Interviewer: The target is a bacterial carboxymuconolactone decarboxylase family protein: MGSAYKPFSEAELERGRAMFLRIFGPDYGAELCEQLDQNDFNRQLMTRIAPEVWDQEVVDLKTMILCAIGIVTAARHDVGYFVRAGIHHGITREEMEAVIMLAGLEAGFPSAGEARRRLDEAYAAHQIMLDRLESDP

The starting design is an 86-residue minibinder: SRRRYVYERYMRFIRIVDKSVDTDDGSNAGLVERIRELLRRLDRALRELEAGGDFRRLRREIKRLVEEITELFTEYAYRAARQARQ

How does it sit on the target?

Designer: Both the structures and the shifts in binding are computed predictions, with nothing measured. The binder uses its first and third helices. At the center, its Phe13, Ile16 and Phe73 cover a patch formed by target Arg17, Ala18, Leu21, Pro26 and Ala30. Binder Ser20, Thr23, Tyr76 and Ala77 gather around target Glu14, while binder Arg9 and Arg12 pair with target Asp27 and Glu34. The binder's N-terminus reaches the target's tail, around Leu133.

Interviewer: With that as the baseline, does Y76N harm binding?

Designer: Yes, it is predicted to be deleterious. Tyr76, on the binder's third helix, rests against target Glu14. Asparagine hydrogen-bonds to that glutamate instead, while binder Thr23 loses its own bond to it and contacts shift elsewhere. The short amide may be a poor replacement for the ring's packing, so Tyr76 stays.

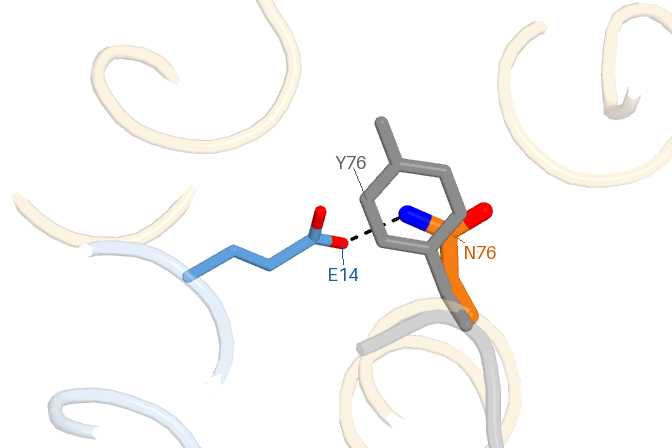
Y76N beside target Glu14, with the old side chain gray, the new one orange and the target's residue blue. The close-ups each come from a single predicted structure, whose polar contacts are dashed; the description keeps to bonds found in a majority of the models.

Interviewer: What would you expect from A77G?

Designer: Much weaker binding, likely. Binder Ala77 also lies against target Glu14, and with glycine the complex cannot be modelled reliably. Glycine removes a methyl group and tends to loosen helices, and either could matter here.

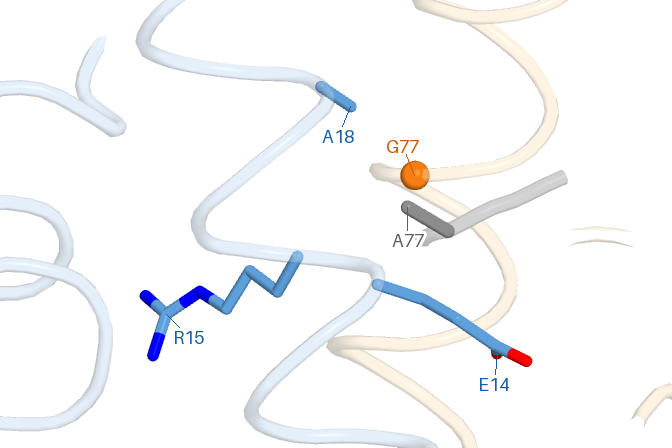
A77G with target Glu14, Arg15 and Ala18.

Interviewer: If we introduce R15K, should the binder improve?

Designer: No, expect no meaningful change. Arg15, on the binder's first helix, only grazes target Glu34. Lysine keeps the charge and makes no lasting contact, so little seems to be at stake. Neutral mutations like this one are not carried forward.

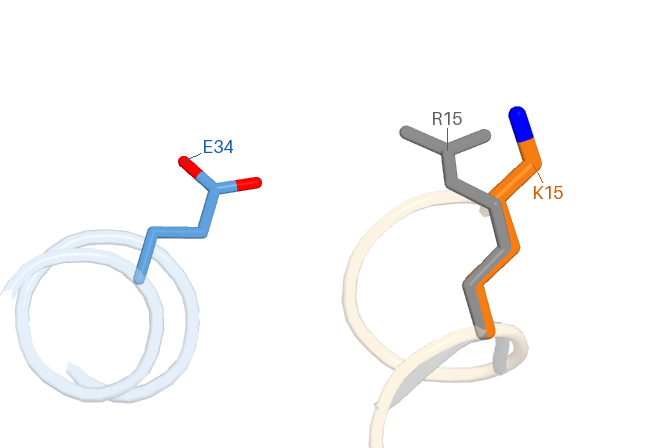
R15K near target Glu34.

Interviewer: Is binding enhanced by T74S?

Designer: No, the prediction is essentially unaltered. At this third-helix position, threonine and serine both just brush target Ala18 and Arg22, so threonine's extra methyl group apparently adds little.

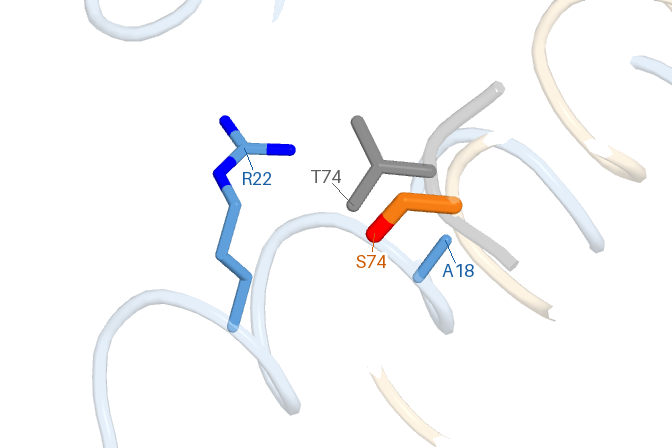
T74S with target Ala18 and Arg22.

Interviewer: How does Y10R change binding?

Designer: It leaves predicted binding as is. Binder Tyr10, on the first helix, leans on target Pro26, whereas arginine forms a salt bridge with the neighboring Asp27. Ring packing and charge pairing may be an even trade here.

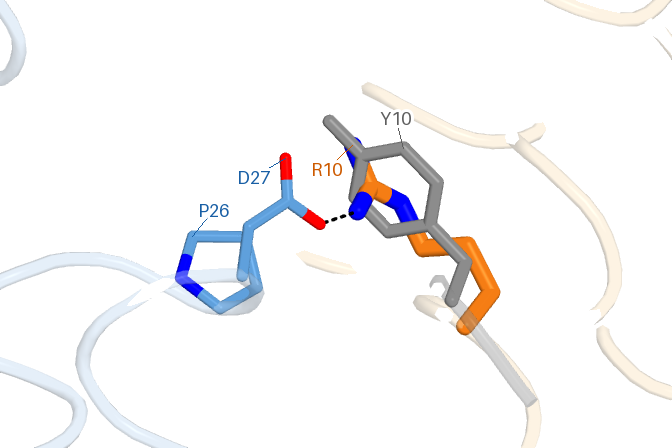
Y10R with target Pro26 and Asp27.

Interviewer: Suppose the baseline acquires F73V. Which way does binding move?

Designer: Sharply downward, the prediction says. Binder Phe73 reaches from the third helix across target Arg17, Ala18 and Leu21, and the valine design has no dependable placement on the target. Valine is hydrophobic too, but probably too short to cover that patch.

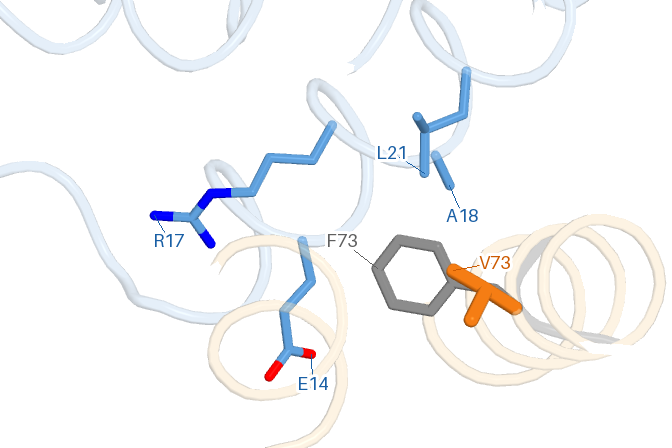
F73V with target Glu14, Arg17, Ala18 and Leu21.

Interviewer: Is R59L deleterious?

Designer: No, it is predicted to be advantageous, and this design becomes the baseline. Binder Arg59, on the third helix, forms a salt bridge with target Glu134, while leucine has no consistent partner. Elsewhere, binder Arg12 gains contact with target Glu31, and binder Val6 leaves target Leu133. These contacts don't explain the gain.

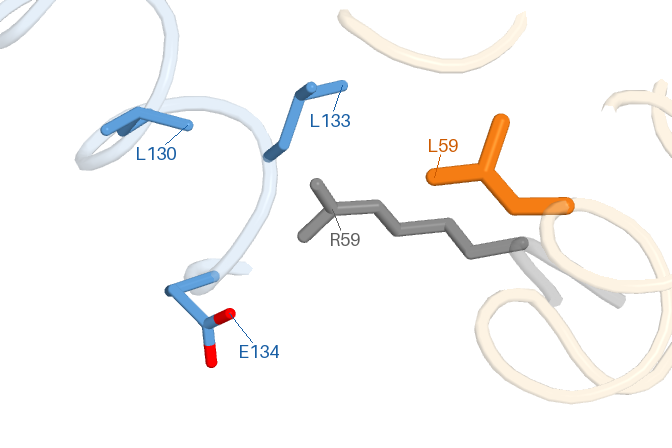
R59L with target Leu130, Leu133 and Glu134.

Interviewer: What should happen with T23S?

Designer: Expect roughly unchanged binding. At this first-helix position, serine touches target Glu10 and hydrogen-bonds to target Glu14, just as threonine does. The shared hydroxyl is presumably enough.

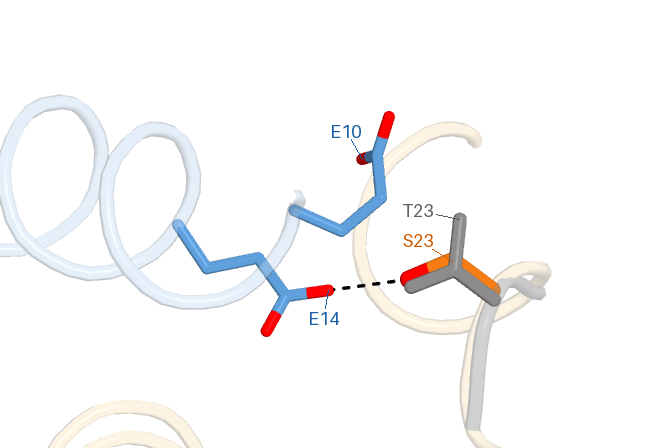
T23S with target Glu10 and Glu14.

Interviewer: Should we expect S20Y to improve the binder?

Designer: No, expect a steep decline. Binder Ser20, on the first helix, fits against target Glu14 and hydrogen-bonds to target Arg17. With tyrosine, no trustworthy bound arrangement emerges, which suggests there is too little room for a ring.

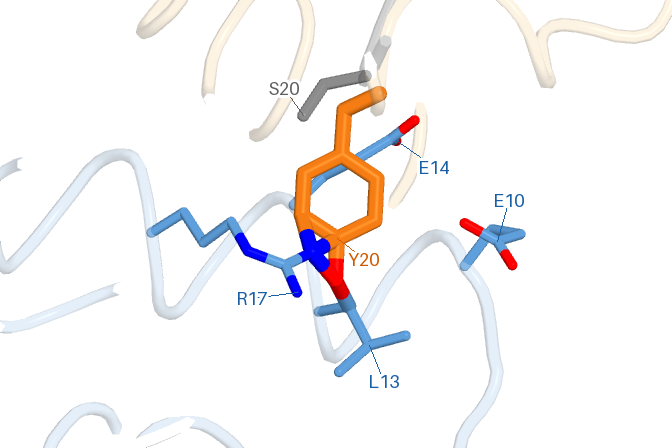
S20Y with target Glu10, Leu13, Glu14 and Arg17.

Interviewer: Does F13M enhance binding?

Designer: No, predicted binding is greatly diminished. Binder Phe13, in the middle of the first helix, spans target Leu21 and Pro26. Methionine keeps only the proline contact, so a flexible hydrophobic chain seems unable to replace the broad ring.

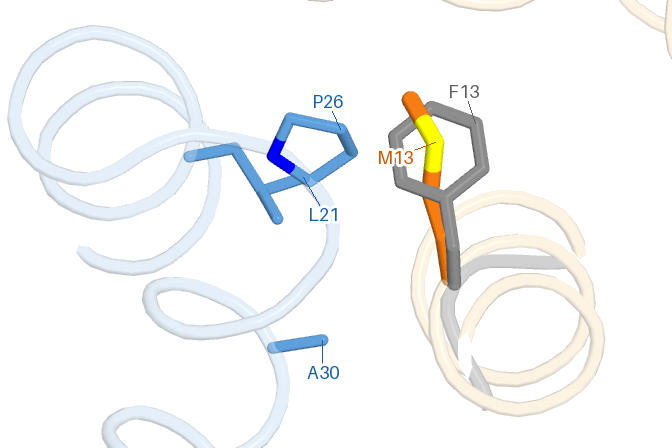
F13M with target Leu21, Pro26 and Ala30.

Interviewer: Briefly, what does R12M do?

Designer: It erodes modelled binding. Binder Arg12, on the first helix, lies along target Ala30, Glu31 and Glu34, forming a salt bridge with the last. Methionine still touches Ala30 and Glu34 but loses the bridge and the Glu31 contact. This acidic stretch probably rewards a positive charge.

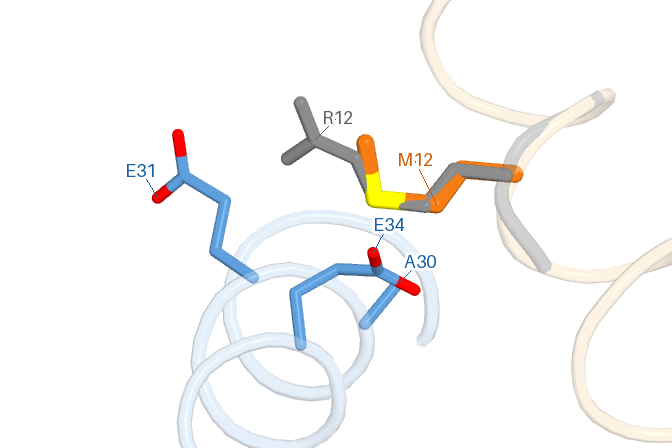
R12M with target Ala30, Glu31 and Glu34.

Interviewer: If the baseline takes on F13A, where does binding go?

Designer: Far downward, by the prediction. Like methionine, alanine keeps contact with target Pro26 but loses Leu21. Binder Ser20 also switches its hydrogen bond from target Arg17 to Glu14. Since both replacements give up Leu21, reaching it looks like an important part of the phenylalanine's job.

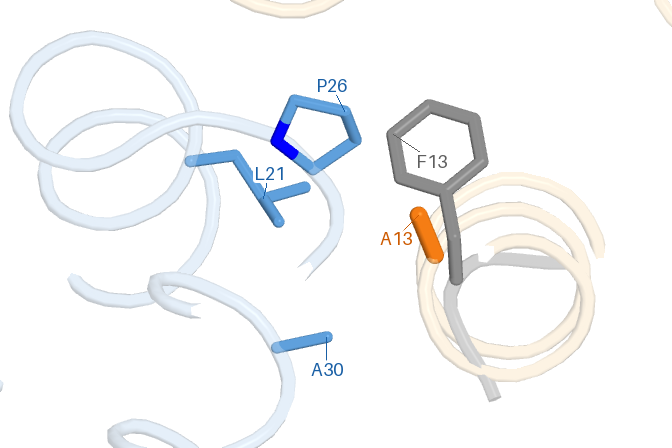
F13A with target Leu21, Pro26 and Ala30.

Interviewer: Is Y78R harmful to binding?

Designer: No, it is predicted to help, and it joins R59L in the baseline. Tyr78, on the binder's third helix, makes no sustained contact, whereas arginine forms salt bridges with Asp55 and Glu57 in a target loop. It also comes near the positive target Arg22, but the attraction to the acids seems to outweigh that repulsion. Binder Thr74 now settles against the same Arg22.

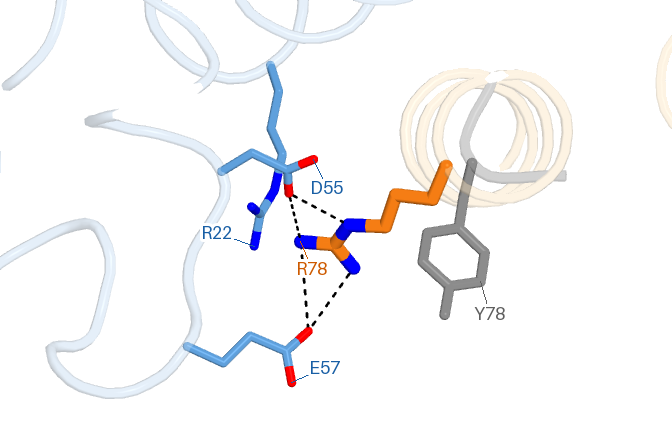
Y78R with target Arg22, Asp55 and Glu57.

Interviewer: What would you expect if Y76Q is applied?

Designer: Expect about the same binding. Glutamine exchanges the ring's packing against target Glu14 for a hydrogen bond, and binder Thr23 loses its bond to that residue, both as with asparagine. This time, though, Thr23 bonds to target Glu10, and binder Arg12 gains a salt bridge with target Glu31. Those contacts or glutamine's extra length may compensate, although the two mutations are made on different baselines.

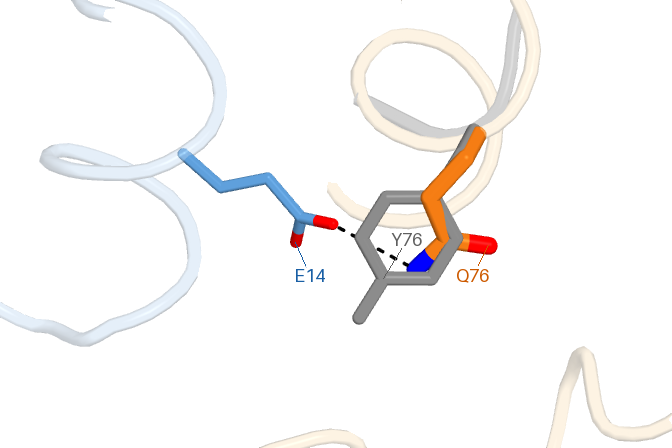
Y76Q beside target Glu14.

Interviewer: If we introduce T23S now that the binder has Arg78, should it improve?

Designer: No, again expect no real change. Serine preserves the contact with target Glu10 and the hydrogen bond to Glu14. A salt bridge between binder Arg85 and target Glu52 disappears at no apparent cost.

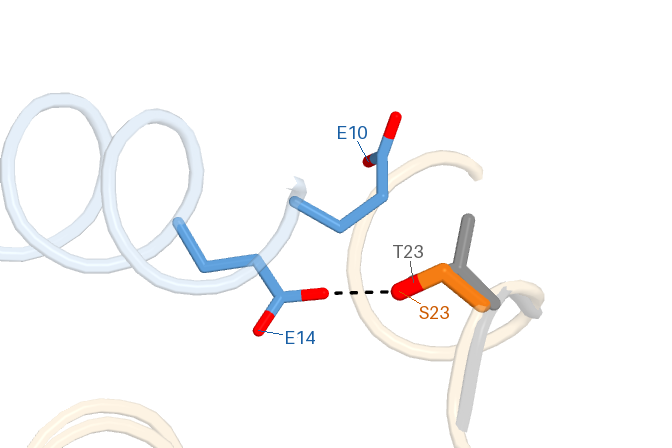
T23S alongside target Glu10 and Glu14.

Interviewer: Is binding enhanced in the R56E design?

Designer: No, it is computed to be essentially the same. Binder Arg56, on the third helix, pairs with target Glu134, and glutamate lets go of the target. Together with R59L, this suggests that an individual salt bridge to Glu134 is worth little.

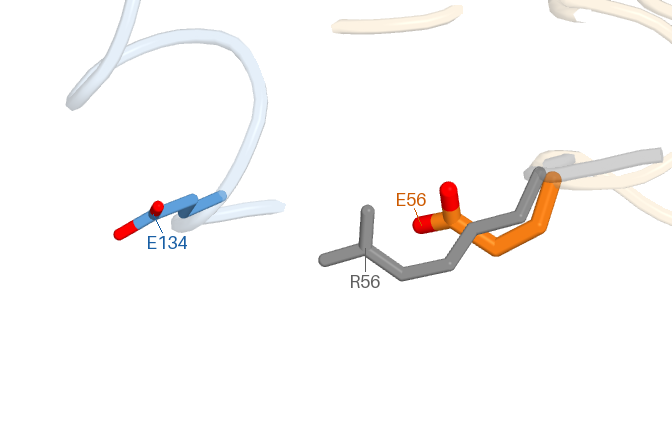
R56E near target Glu134.

Interviewer: In short, how does S20W affect binding?

Designer: It severely erodes predicted binding. Serine's hydrogen bond to target Arg17 is gone, and tryptophan lies across target Arg17, Leu21, Ala30 and Cys33, bonding to Glu34. Meanwhile, binder Tyr10 loses target Pro26, and binder Arg12 loses its packing against target Ala30 and Glu34. As with tyrosine, the bulk seems to disturb the surrounding fit, despite the new contacts.

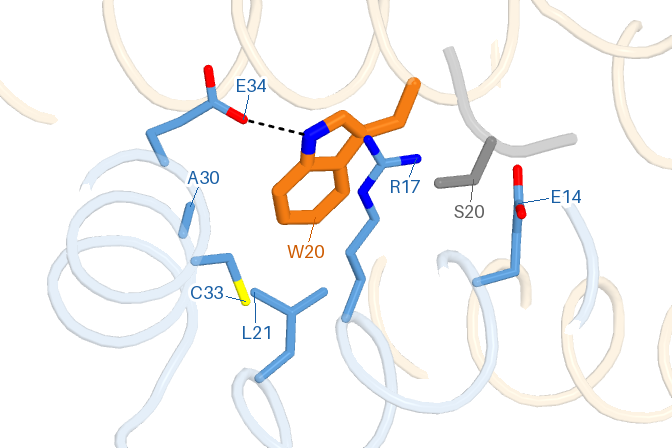
S20W with target Glu14, Arg17, Leu21, Ala30, Cys33 and Glu34.

Interviewer: Which direction would binding move if the baseline acquires V66G?

Designer: Upward, according to the prediction, so the mutation is kept. Binder Val66, on the third helix, sits against target Pro26, which glycine hardly reaches. Binder Thr70 gains contact with target Leu21, and binder Arg9 gains a salt bridge with target Glu31 while nearing the like-charged target Arg84. Binder Ile16 loses target Cys33, and binder Arg85 moves away from target Arg15 and Glu52. Removing the side chain may let the helices settle more favorably, but that is uncertain.

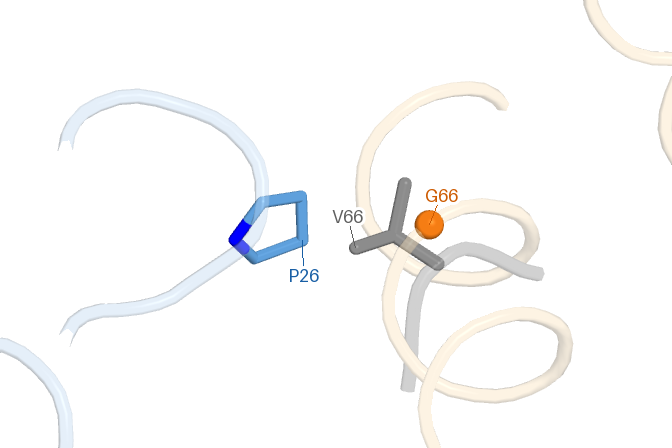
V66G beside target Pro26.

Interviewer: Which design comes out best overall?

Designer: The one combining R59L, V66G and Y78R, which is predicted to bind far better than the start and has a confidently modelled interface. Its sequence is: SRRRYVYERYMRFIRIVDKSVDTDDGSNAGLVERIRELLRRLDRALRELEAGGDFRRLLREIKRLGEEITELFTEYARRAARQARQ

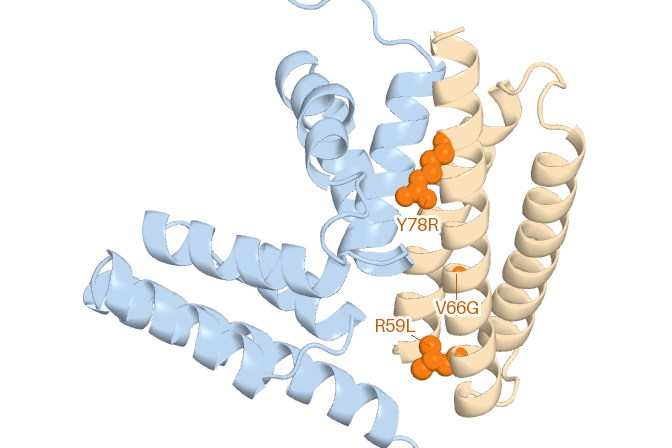
The whole final complex, with the target pale blue, the binder pale orange and the side chains that differ from the start as orange spheres.

Interviewer: What does this target want from a binder?

Designer: The predictions favor phenylalanine at binder positions 13 and 73, covering target Leu21 and its neighbors. Near target Glu14, they favor a small serine at binder position 20 and alanine at 77. Threonine or serine serves at binder position 23, and tyrosine or glutamine at 76. Arginine suits binder position 12, facing target Glu34, and position 78, facing target Asp55 and Glu57. Leucine at binder position 59 and glycine at 66 are also preferred, for less clear reasons, while positions 10, 15, 56 and 74 tolerate the replacements considered.

In the binder, the predictions argue against replacing either central phenylalanine with a smaller or more flexible side chain, putting a bulky ring at 20, removing the charge at 12, or using asparagine at 76 or glycine at 77.